Mutations in a minibinder against a CBS domain-containing protein

The target is a CBS domain-containing protein, or possibly one domain of it.

Target sequence: MNIAFFLTPKEDVVCETLNSSMRQALERMEKYRYTAIPLIDNKGKYVGTLTEGDLLWKLKDTQEFNFKNTSKILLKEIPRHMNNKPVRINSNMEDLVSLAVNQNFVPVIDDNDVFIGIIKRSDIINYCYRELFDKNCNFTLNMR

The binder is a helical miniprotein of 77 residues.

Starting sequence: MSRKTRQLREQLAAVDAGDYRRALRLARRYIKENADDSDIALKIFEVAHRNFFYPEQGGEPSVVRLLDEAIEEVRAL

Predicted starting complex, target first:
């Protein structure tokens, strides 16, 4: 099975660039209820994952804490603790699933590290749910 | 000509016309419908993605190579 089957393409992904402001990231995470978003550079290459925790610790470490000043802080200035490991678009299902065990989403890159989208753990699970619990499926005979 | 061949040719035609958004939609649909036989559509998807989001990179050797491969593989069907 081609892993692109599970792809949420970049067009449908909320992501930010390293030159985006901390304020933009905060507003996007609040609006879309995301705890983490992919980051890309100016050439479209995947460079890491930004989390709410990263933003929280940046705010805590900022002298004279002020939400109004978050528009002056660029995402490249924020230390990151967790960066979701990507898969290449031509990777096999085993490589994808191994990352999805520990990542809510798996960034997907092409052969030049250009970000093309993500694969959500939930989309893998929903596919397996349909295959297991289809009205005509006898999978329950194989469950323990 | 098979339906799959026709659908792949439609994707290449969209790329040739510079309609990369259409090429992305067509290739993604094809991959969804043909998950076990979609390598050609994946190449077309990667070409269309690069040209749509980063048009200045559309002429890079890796992108041109993927397009040439997809064209040759469709022609062989």
């Amino acid at each position: 099975m081609n892993i692109a089957f599970f792809l949420t393409p970049k067009e449908d992904v909320v992501c930010e660039t390293l030159n985006s402001s901390m304020r933009q990231a905060l507003e996007r995470m609040e609006k879309y209820r995301y705890t983490a978003i992919p980051l890309i550079d100016n050439k479209g290459k995947y460079v890491g994952t930004l989390t709410e925790g990263d933003l929280l610790w940046k705010l805590k470490d900022t002298q004279e804490f002020n939400f109004k000043n978050t528009s002056k802080i660029l995402l490249k200035e924020i230390p990151r603790h967790m960066n979701n490991k990507p898969v290449r678009i031509n990777s096999n299902m085993e490589d994808l699933v191994s990352l999805a065990v520990n990542q809510n989403f798996v960034p997907v890159i092409d052969d030049n590290d250009v970000f093309i989208g993500i694969i959500k753990r939930s989309d893998i699970i929903n596919y397996c749910y349909r295959e297991l619990f289809d009205k005509n499926c006898n999978f329950t005979l194989n469950m323990r | 000509m098979s339906r799959k061949t026709r659908q792949l040719r439609e994707q290449l035609a969209a790329v040739d016309a510079g309609d990369y958004r259409r090429a992305l939609r067509l290739a993604r649909r094809y991959i969804k419908e043909n998950a076990d036989d979609s390598d050609i559509a994946l190449k077309i998807f990667e070409v269309a993605h690069r040209n749509f989001f980063y048009p200045e990179q559309g002429g890079e050797p890796s992108v041109v190579r993927l397009l040439d491969e997809a064209i040759e593989e469709v022609r062989a069907l």

The site on the target consists mostly of loops. It takes in the N-terminal stretch from M1 to E11, the loop at K43 and G44, I89, and the segment from D110 to I116, offering a mix of nonpolar side chains, charges and backbone groups. The binder faces it mainly with its second and third helices and the adjoining loops.

All structures and binding outcomes here are computational estimates, and none has been measured. Each design is compared with the parent sequence, meaning the best one up to that point.

Q: What happens with A to L at position 35?

A: The design scores far below the parent sequence. Binder A35 sits in the loop after the second helix, resting on target F5 while its backbone hydrogen-bonds to that of target N2. With leucine, no reliable bound arrangement is predicted, perhaps because the longer side chain cannot fit where the backbones come so close.

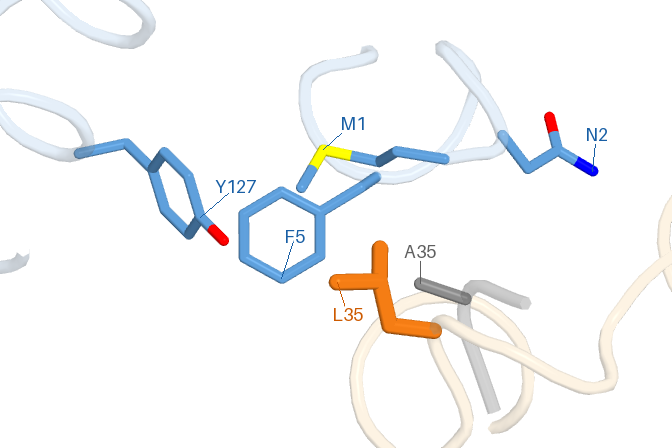
A to L at position 35, with the old side chain gray, the new one orange, and target M1, N2, F5 and Y127 blue. These views use one predicted model apiece and draw its polar contacts as dashes; the text follows the consensus of the predictions, so the two can differ.

Q: How about F to V at position 45, in the third helix?

A: This is expected to be a much weaker binder. Binder F45 lies against target L7, and the valine design cannot be placed on the target with confidence. Valine is probably too short to stand in for the ring.

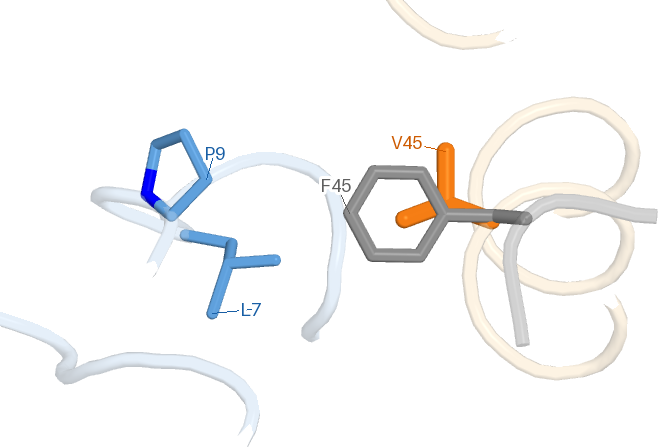
F to V at position 45, overlaid on the parent's pose, with target L7 and P9.

Q: What does L to I at position 42, on the same helix, do?

A: It scores above the parent sequence and is carried forward. Leucine touches only target I89, whereas isoleucine also meets target N2 and A4, although binder S38 loses its hydrogen bond to N2. The two side chains are isomers, so branching nearer the backbone seems to suit this spot.

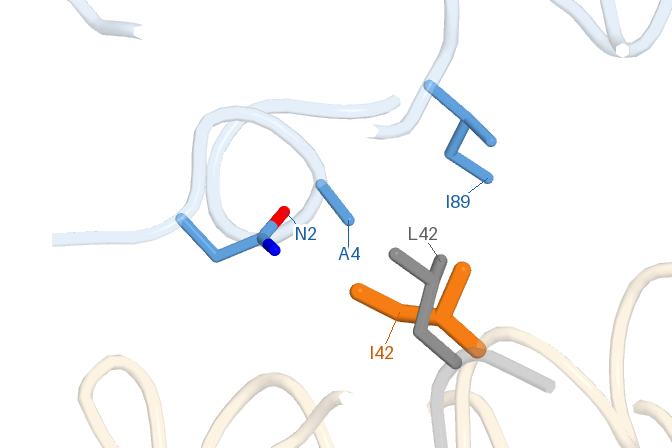
L to I at position 42, with target N2, A4 and I89.

Q: What about A to P at position 35?

A: The design is expected to be a stronger binder, and it becomes the parent sequence. The contacts do not explain why: both residues touch target M1 and F5 and make the backbone hydrogen bond with target N2. Proline is compact and restricts the backbone, so it may steady the loop.

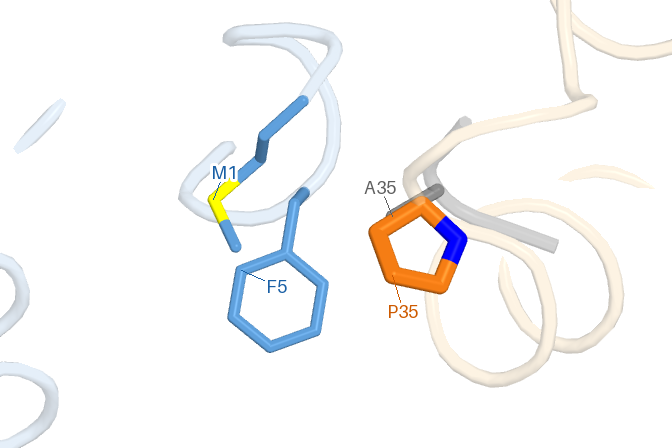
A to P at position 35, beside target M1 and F5.

Q: How does F to D at position 53, late in the third helix, fare?

A: It scores far below the parent sequence. Binder F53 lies against target K10 and E11. Aspartate stays on K10 and forms a salt bridge with it, but loses E11. The charge pair apparently cannot replace a broad ring, and the acidic E11 may also repel the new carboxylate.

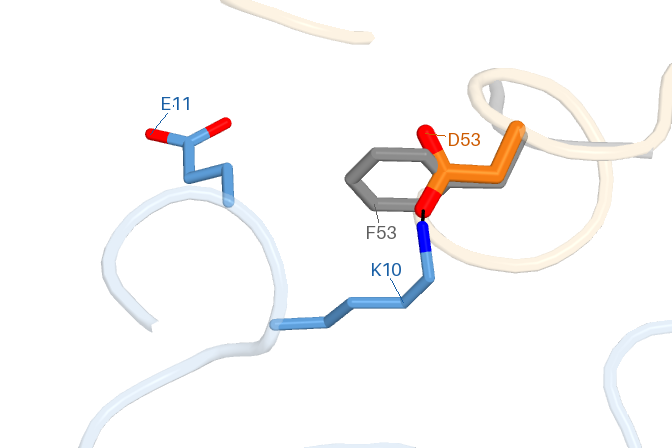
F to D at position 53, with target K10 and E11.

Q: And Q to Y at position 57, in the loop that follows?

A: A much weaker binder is expected. Binder Q57 hydrogen-bonds to the backbone of target K43, while tyrosine merely leans on that residue. Binder R50 also loses its hydrogen bond to target N112 and its contact with target V114, so the cost may extend beyond the mutated loop.

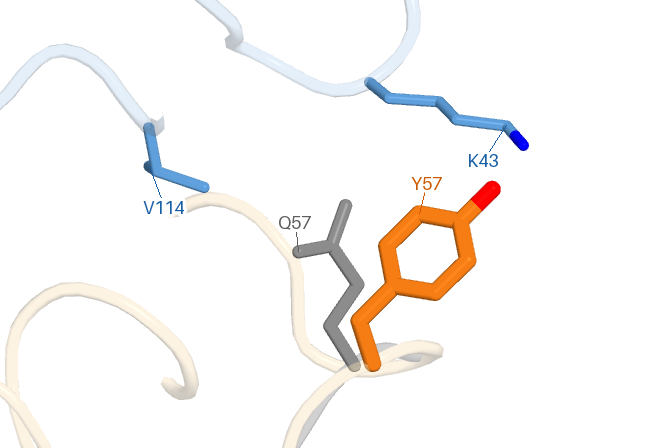
Q to Y at position 57, with target K43 and V114.

Q: What follows from F to I at position 45?

A: The design scores below the parent sequence, where binder F45 now reaches target L7 and I116. Isoleucine only grazes target I89 and I116. Binder R28 gains a salt bridge to target E11 and binder I31 meets target F5, but binder R28, P35 and D36 lose their hydrogen bonds to the target's N-terminal backbone. The ring may help seat the whole binder.

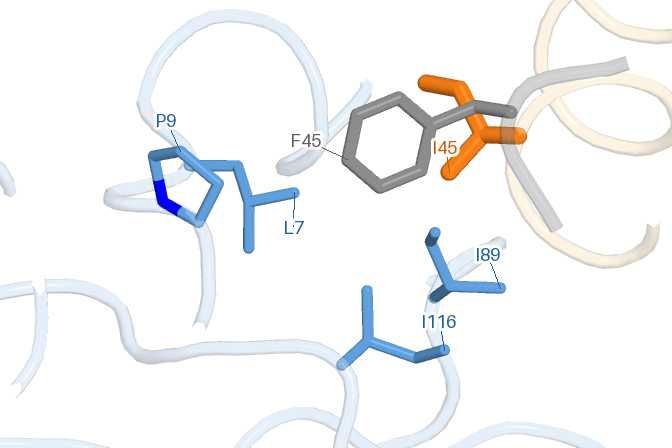
F to I at position 45, among target L7, P9, I89 and I116.

Q: What is the effect of K to L at position 32, in the second helix?

A: This design is expected to be a weaker binder. Both residues touch target F5, but only lysine has a side-chain amine to hydrogen-bond with its backbone. Binder P35 and D36 also lose their hydrogen bonds, and binder R28 leaves target P9 while gaining a bond to the backbone of target A4. Nonpolar contact alone seems insufficient here.

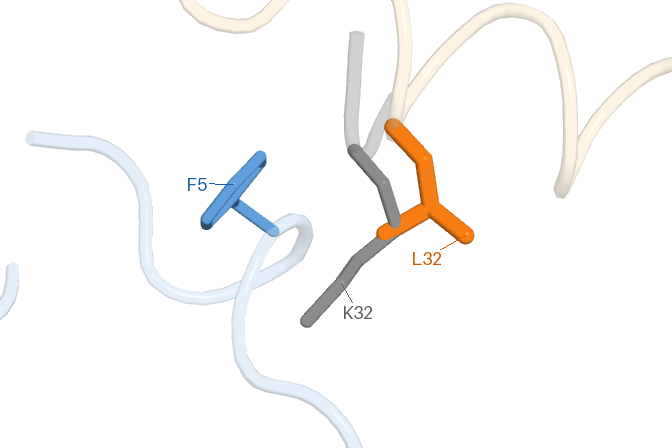
K to L at position 32, next to target F5.

Q: Where does R to M at position 50, in the third helix, land?

A: It scores far below the parent sequence. Binder R50 forms a salt bridge with target D110, hydrogen-bonds to target N112 and rests on target V114. Methionine keeps only the V114 contact, which suggests that arginine's charged, hydrogen-bonding tip supplies much of its value.

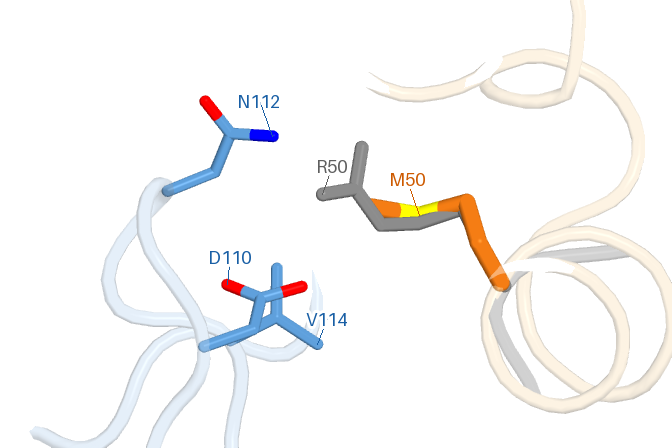
R to M at position 50, with target D110, N112 and V114.

Q: What about E to L at position 46, one helical turn earlier?

A: The design scores above the parent sequence and takes its place. Binder E46 touches target I89 but holds a negative charge near target D110. Leucine keeps I89 and also settles against target D110 and I116. Relief of repulsion and added packing probably both help, though this mutation cannot separate them.

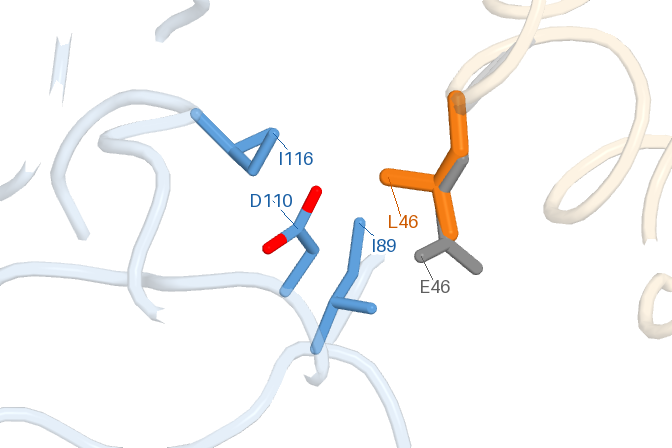
E to L at position 46, with target I89, D110 and I116.

Q: What does P to A at position 35 do in this background?

A: It scores about level with the parent sequence, which keeps its proline. Alanine makes the same contacts with target M1 and F5 and the same backbone hydrogen bond with target N2. Proline's earlier advantage may therefore depend on the rest of the sequence.

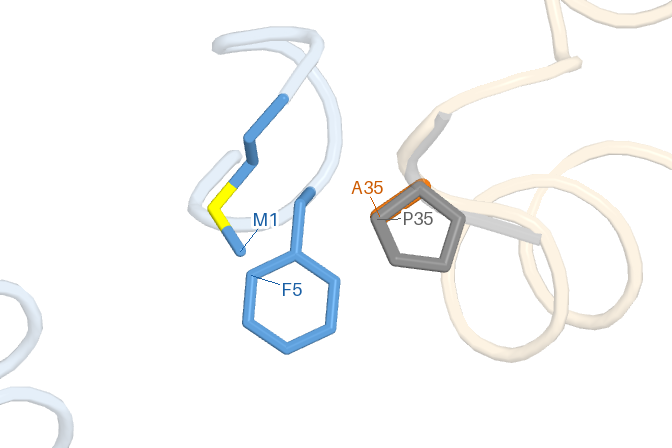
P to A at position 35, beside target M1 and F5.

Q: How does R to K at position 21, in the second helix, compare?

A: Predicted binding is about the same, and arginine stays. Binder R21 forms a salt bridge with target E11, whereas lysine finds no lasting partner on the target. That bridge appears to add little, as is common for charge pairs open to water.

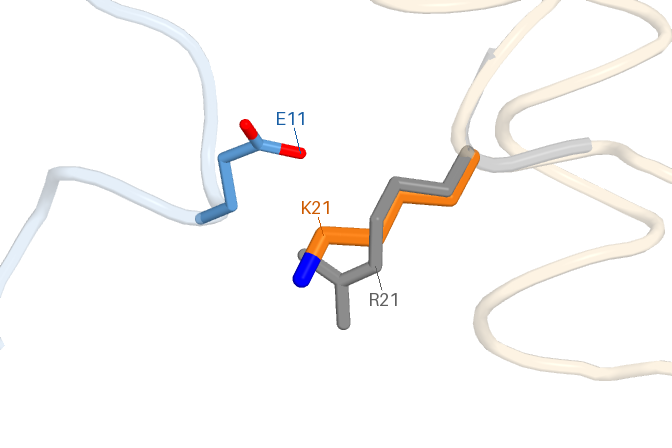
R to K at position 21, with target E11.

Q: What happens with F to V at position 45 in the present parent sequence?

A: Again the design scores far below its parent. Binder F45 spans target L7 and I116, and valine keeps no consistent hold on the target. Together with the isoleucine result, this suggests that the position needs reach as well as nonpolar character.

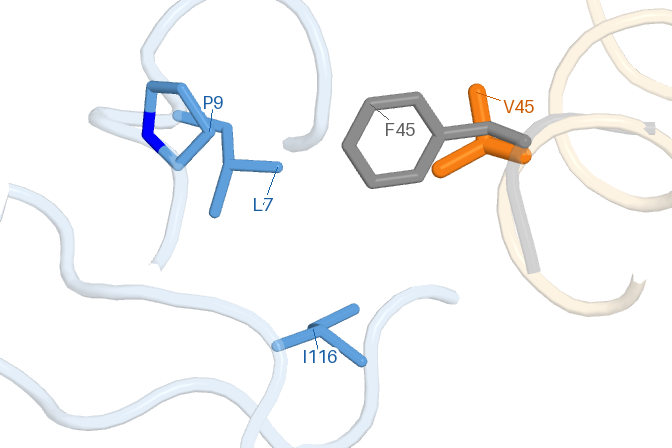
F to V at position 45, with target L7, P9 and I116.

Q: And R to M at position 50, now that binder position 46 is leucine?

A: It is still expected to be a much weaker binder. Arginine engages target D110, N112 and V114 as before, and this time the methionine design yields no trustworthy complex. The need for a polar partner to D110 and N112 seems to hold in both backgrounds.

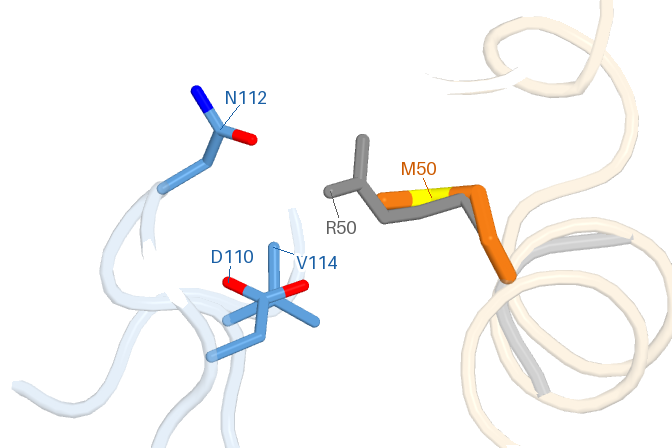
R to M at position 50, overlaid on the parent's pose, with target D110, N112 and V114.

Q: What comes of H to M at position 49, in the third helix?

A: The design scores far below the parent sequence. Binder H49 fits against target K10 and I116 and hydrogen-bonds to the backbone of target F115. With methionine, the binder's placement is uncertain. A flexible, nonpolar chain probably cannot reproduce histidine's pairing of a flat ring with a directed hydrogen bond.

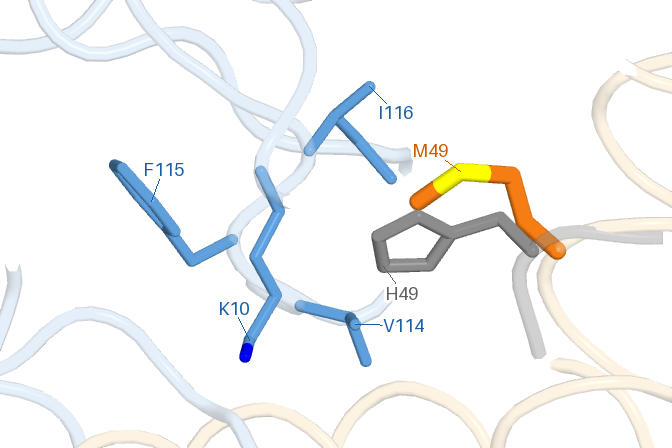
H to M at position 49, overlaid on the parent's pose, with target K10, V114, F115 and I116.

Q: How about Y to F at position 54, in the loop after that helix?

A: A far weaker binder is expected. Binder Y54 rests on target K43 and G44, and without its hydroxyl no dependable binding mode emerges. The contacts do not account for this, since the hydroxyl has no modelled hydrogen bond to the target.

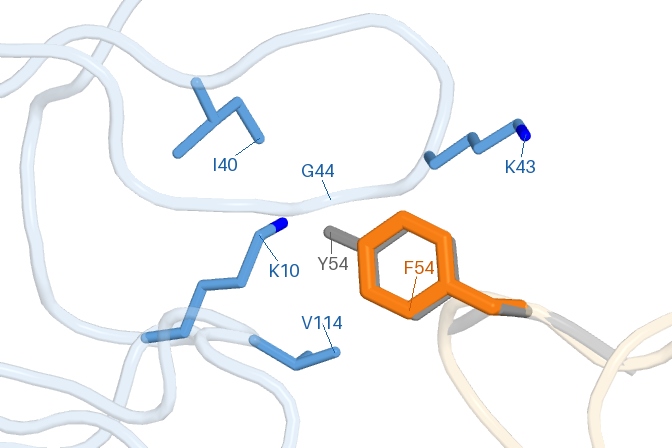
Y to F at position 54, with target K10, I40, K43, G44 and V114.

Q: What does D to L at position 36, in the loop after the second helix, do?

A: It scores on a par with the parent sequence and is not kept. Binder D36 hydrogen-bonds to the backbone of target M1. Leucine lies against M1 instead, and binder Y54 picks up contact with target V114. The new packing may offset the lost bond.

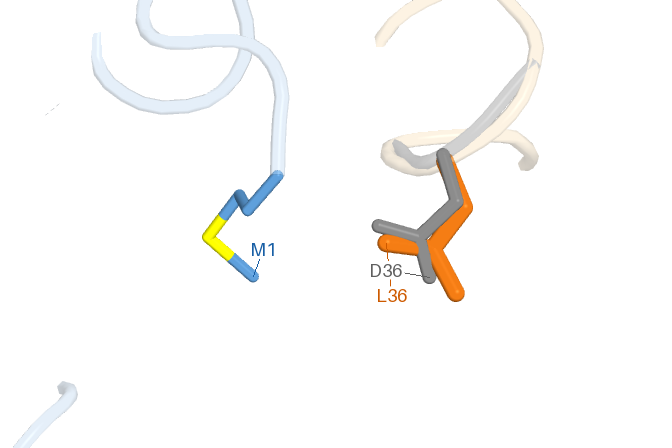
D to L at position 36, beside target M1.

Q: How does I to Q at position 42 fare?

A: It is expected to bind about as well, and isoleucine stays. Glutamine keeps target I89 but trades packing against target N2 and A4 for a hydrogen bond to N2. Binder S38 regains its bond to target N2, while binder D36 loses its bond to target M1 and binder L46 leaves target D110. These gains and losses appear to balance.

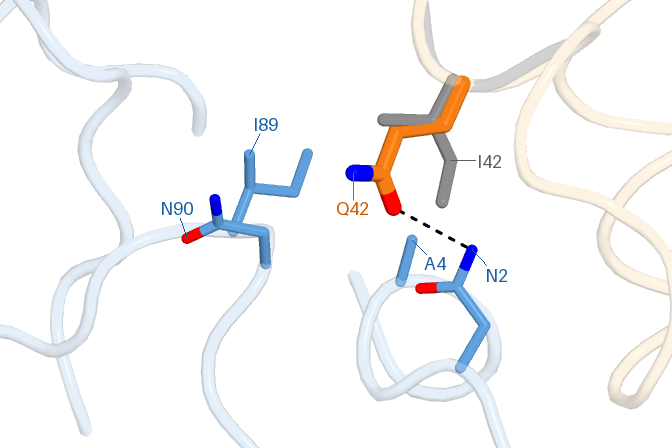
I to Q at position 42, with target N2, A4, I89 and N90.

Q: What is the effect of L to F at position 46?

A: The design scores far below the parent sequence. Binder L46 nestles among target I89, D110 and I116, whereas the phenylalanine design has no convincing predicted fit. The ring is probably too bulky for a space that admits glutamate and suits leucine.

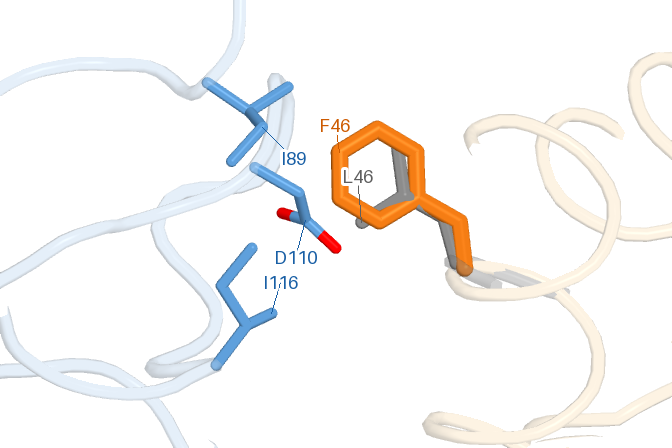
L to F at position 46, with target I89, D110 and I116.

The best design overall carries L to I at position 42, A to P at position 35 and E to L at position 46. It scores far above the starting sequence, and its interface is predicted with confidence.

Final sequence: MSRKTRQLREQLAAVDAGDYRRALRLARRYIKENPDDSDIAIKIFLVAHRNFFYPEQGGEPSVVRLLDEAIEEVRAL

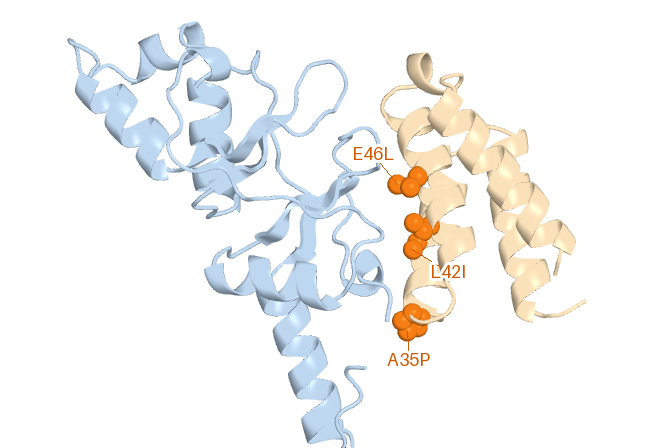
The whole final complex, with the target pale blue, the binder pale orange, and side chains that differ from the start as orange spheres.

What the predictions favor against this target centers on the binder's third helix. They call for a large ring at F45 to reach target L7 and I116, and a medium nonpolar side chain at position 46 beside target I89 and D110. They also favor binder H49 bonded to the backbone of target F115, binder R50 paired with target D110 and N112, and binder F53 across target K10 and E11. On the flanks, they prefer binder Y54 and Q57 at the target's K43 loop, binder K32 at the backbone of target F5, and a compact proline or alanine at position 35.

There is more freedom at binder position 21 (arginine or lysine), position 36 (aspartate or leucine) and position 42 (isoleucine or glutamine). The predictions argue against acidic residues at binder positions 46 and 53, near the target's own acids, against too much bulk at 35 or 46, and against smaller side chains at 45. They also disfavor removing the hydroxyl at 54 or giving up the side-chain hydrogen bonds at 32, 49, 50 and 57 for packing alone.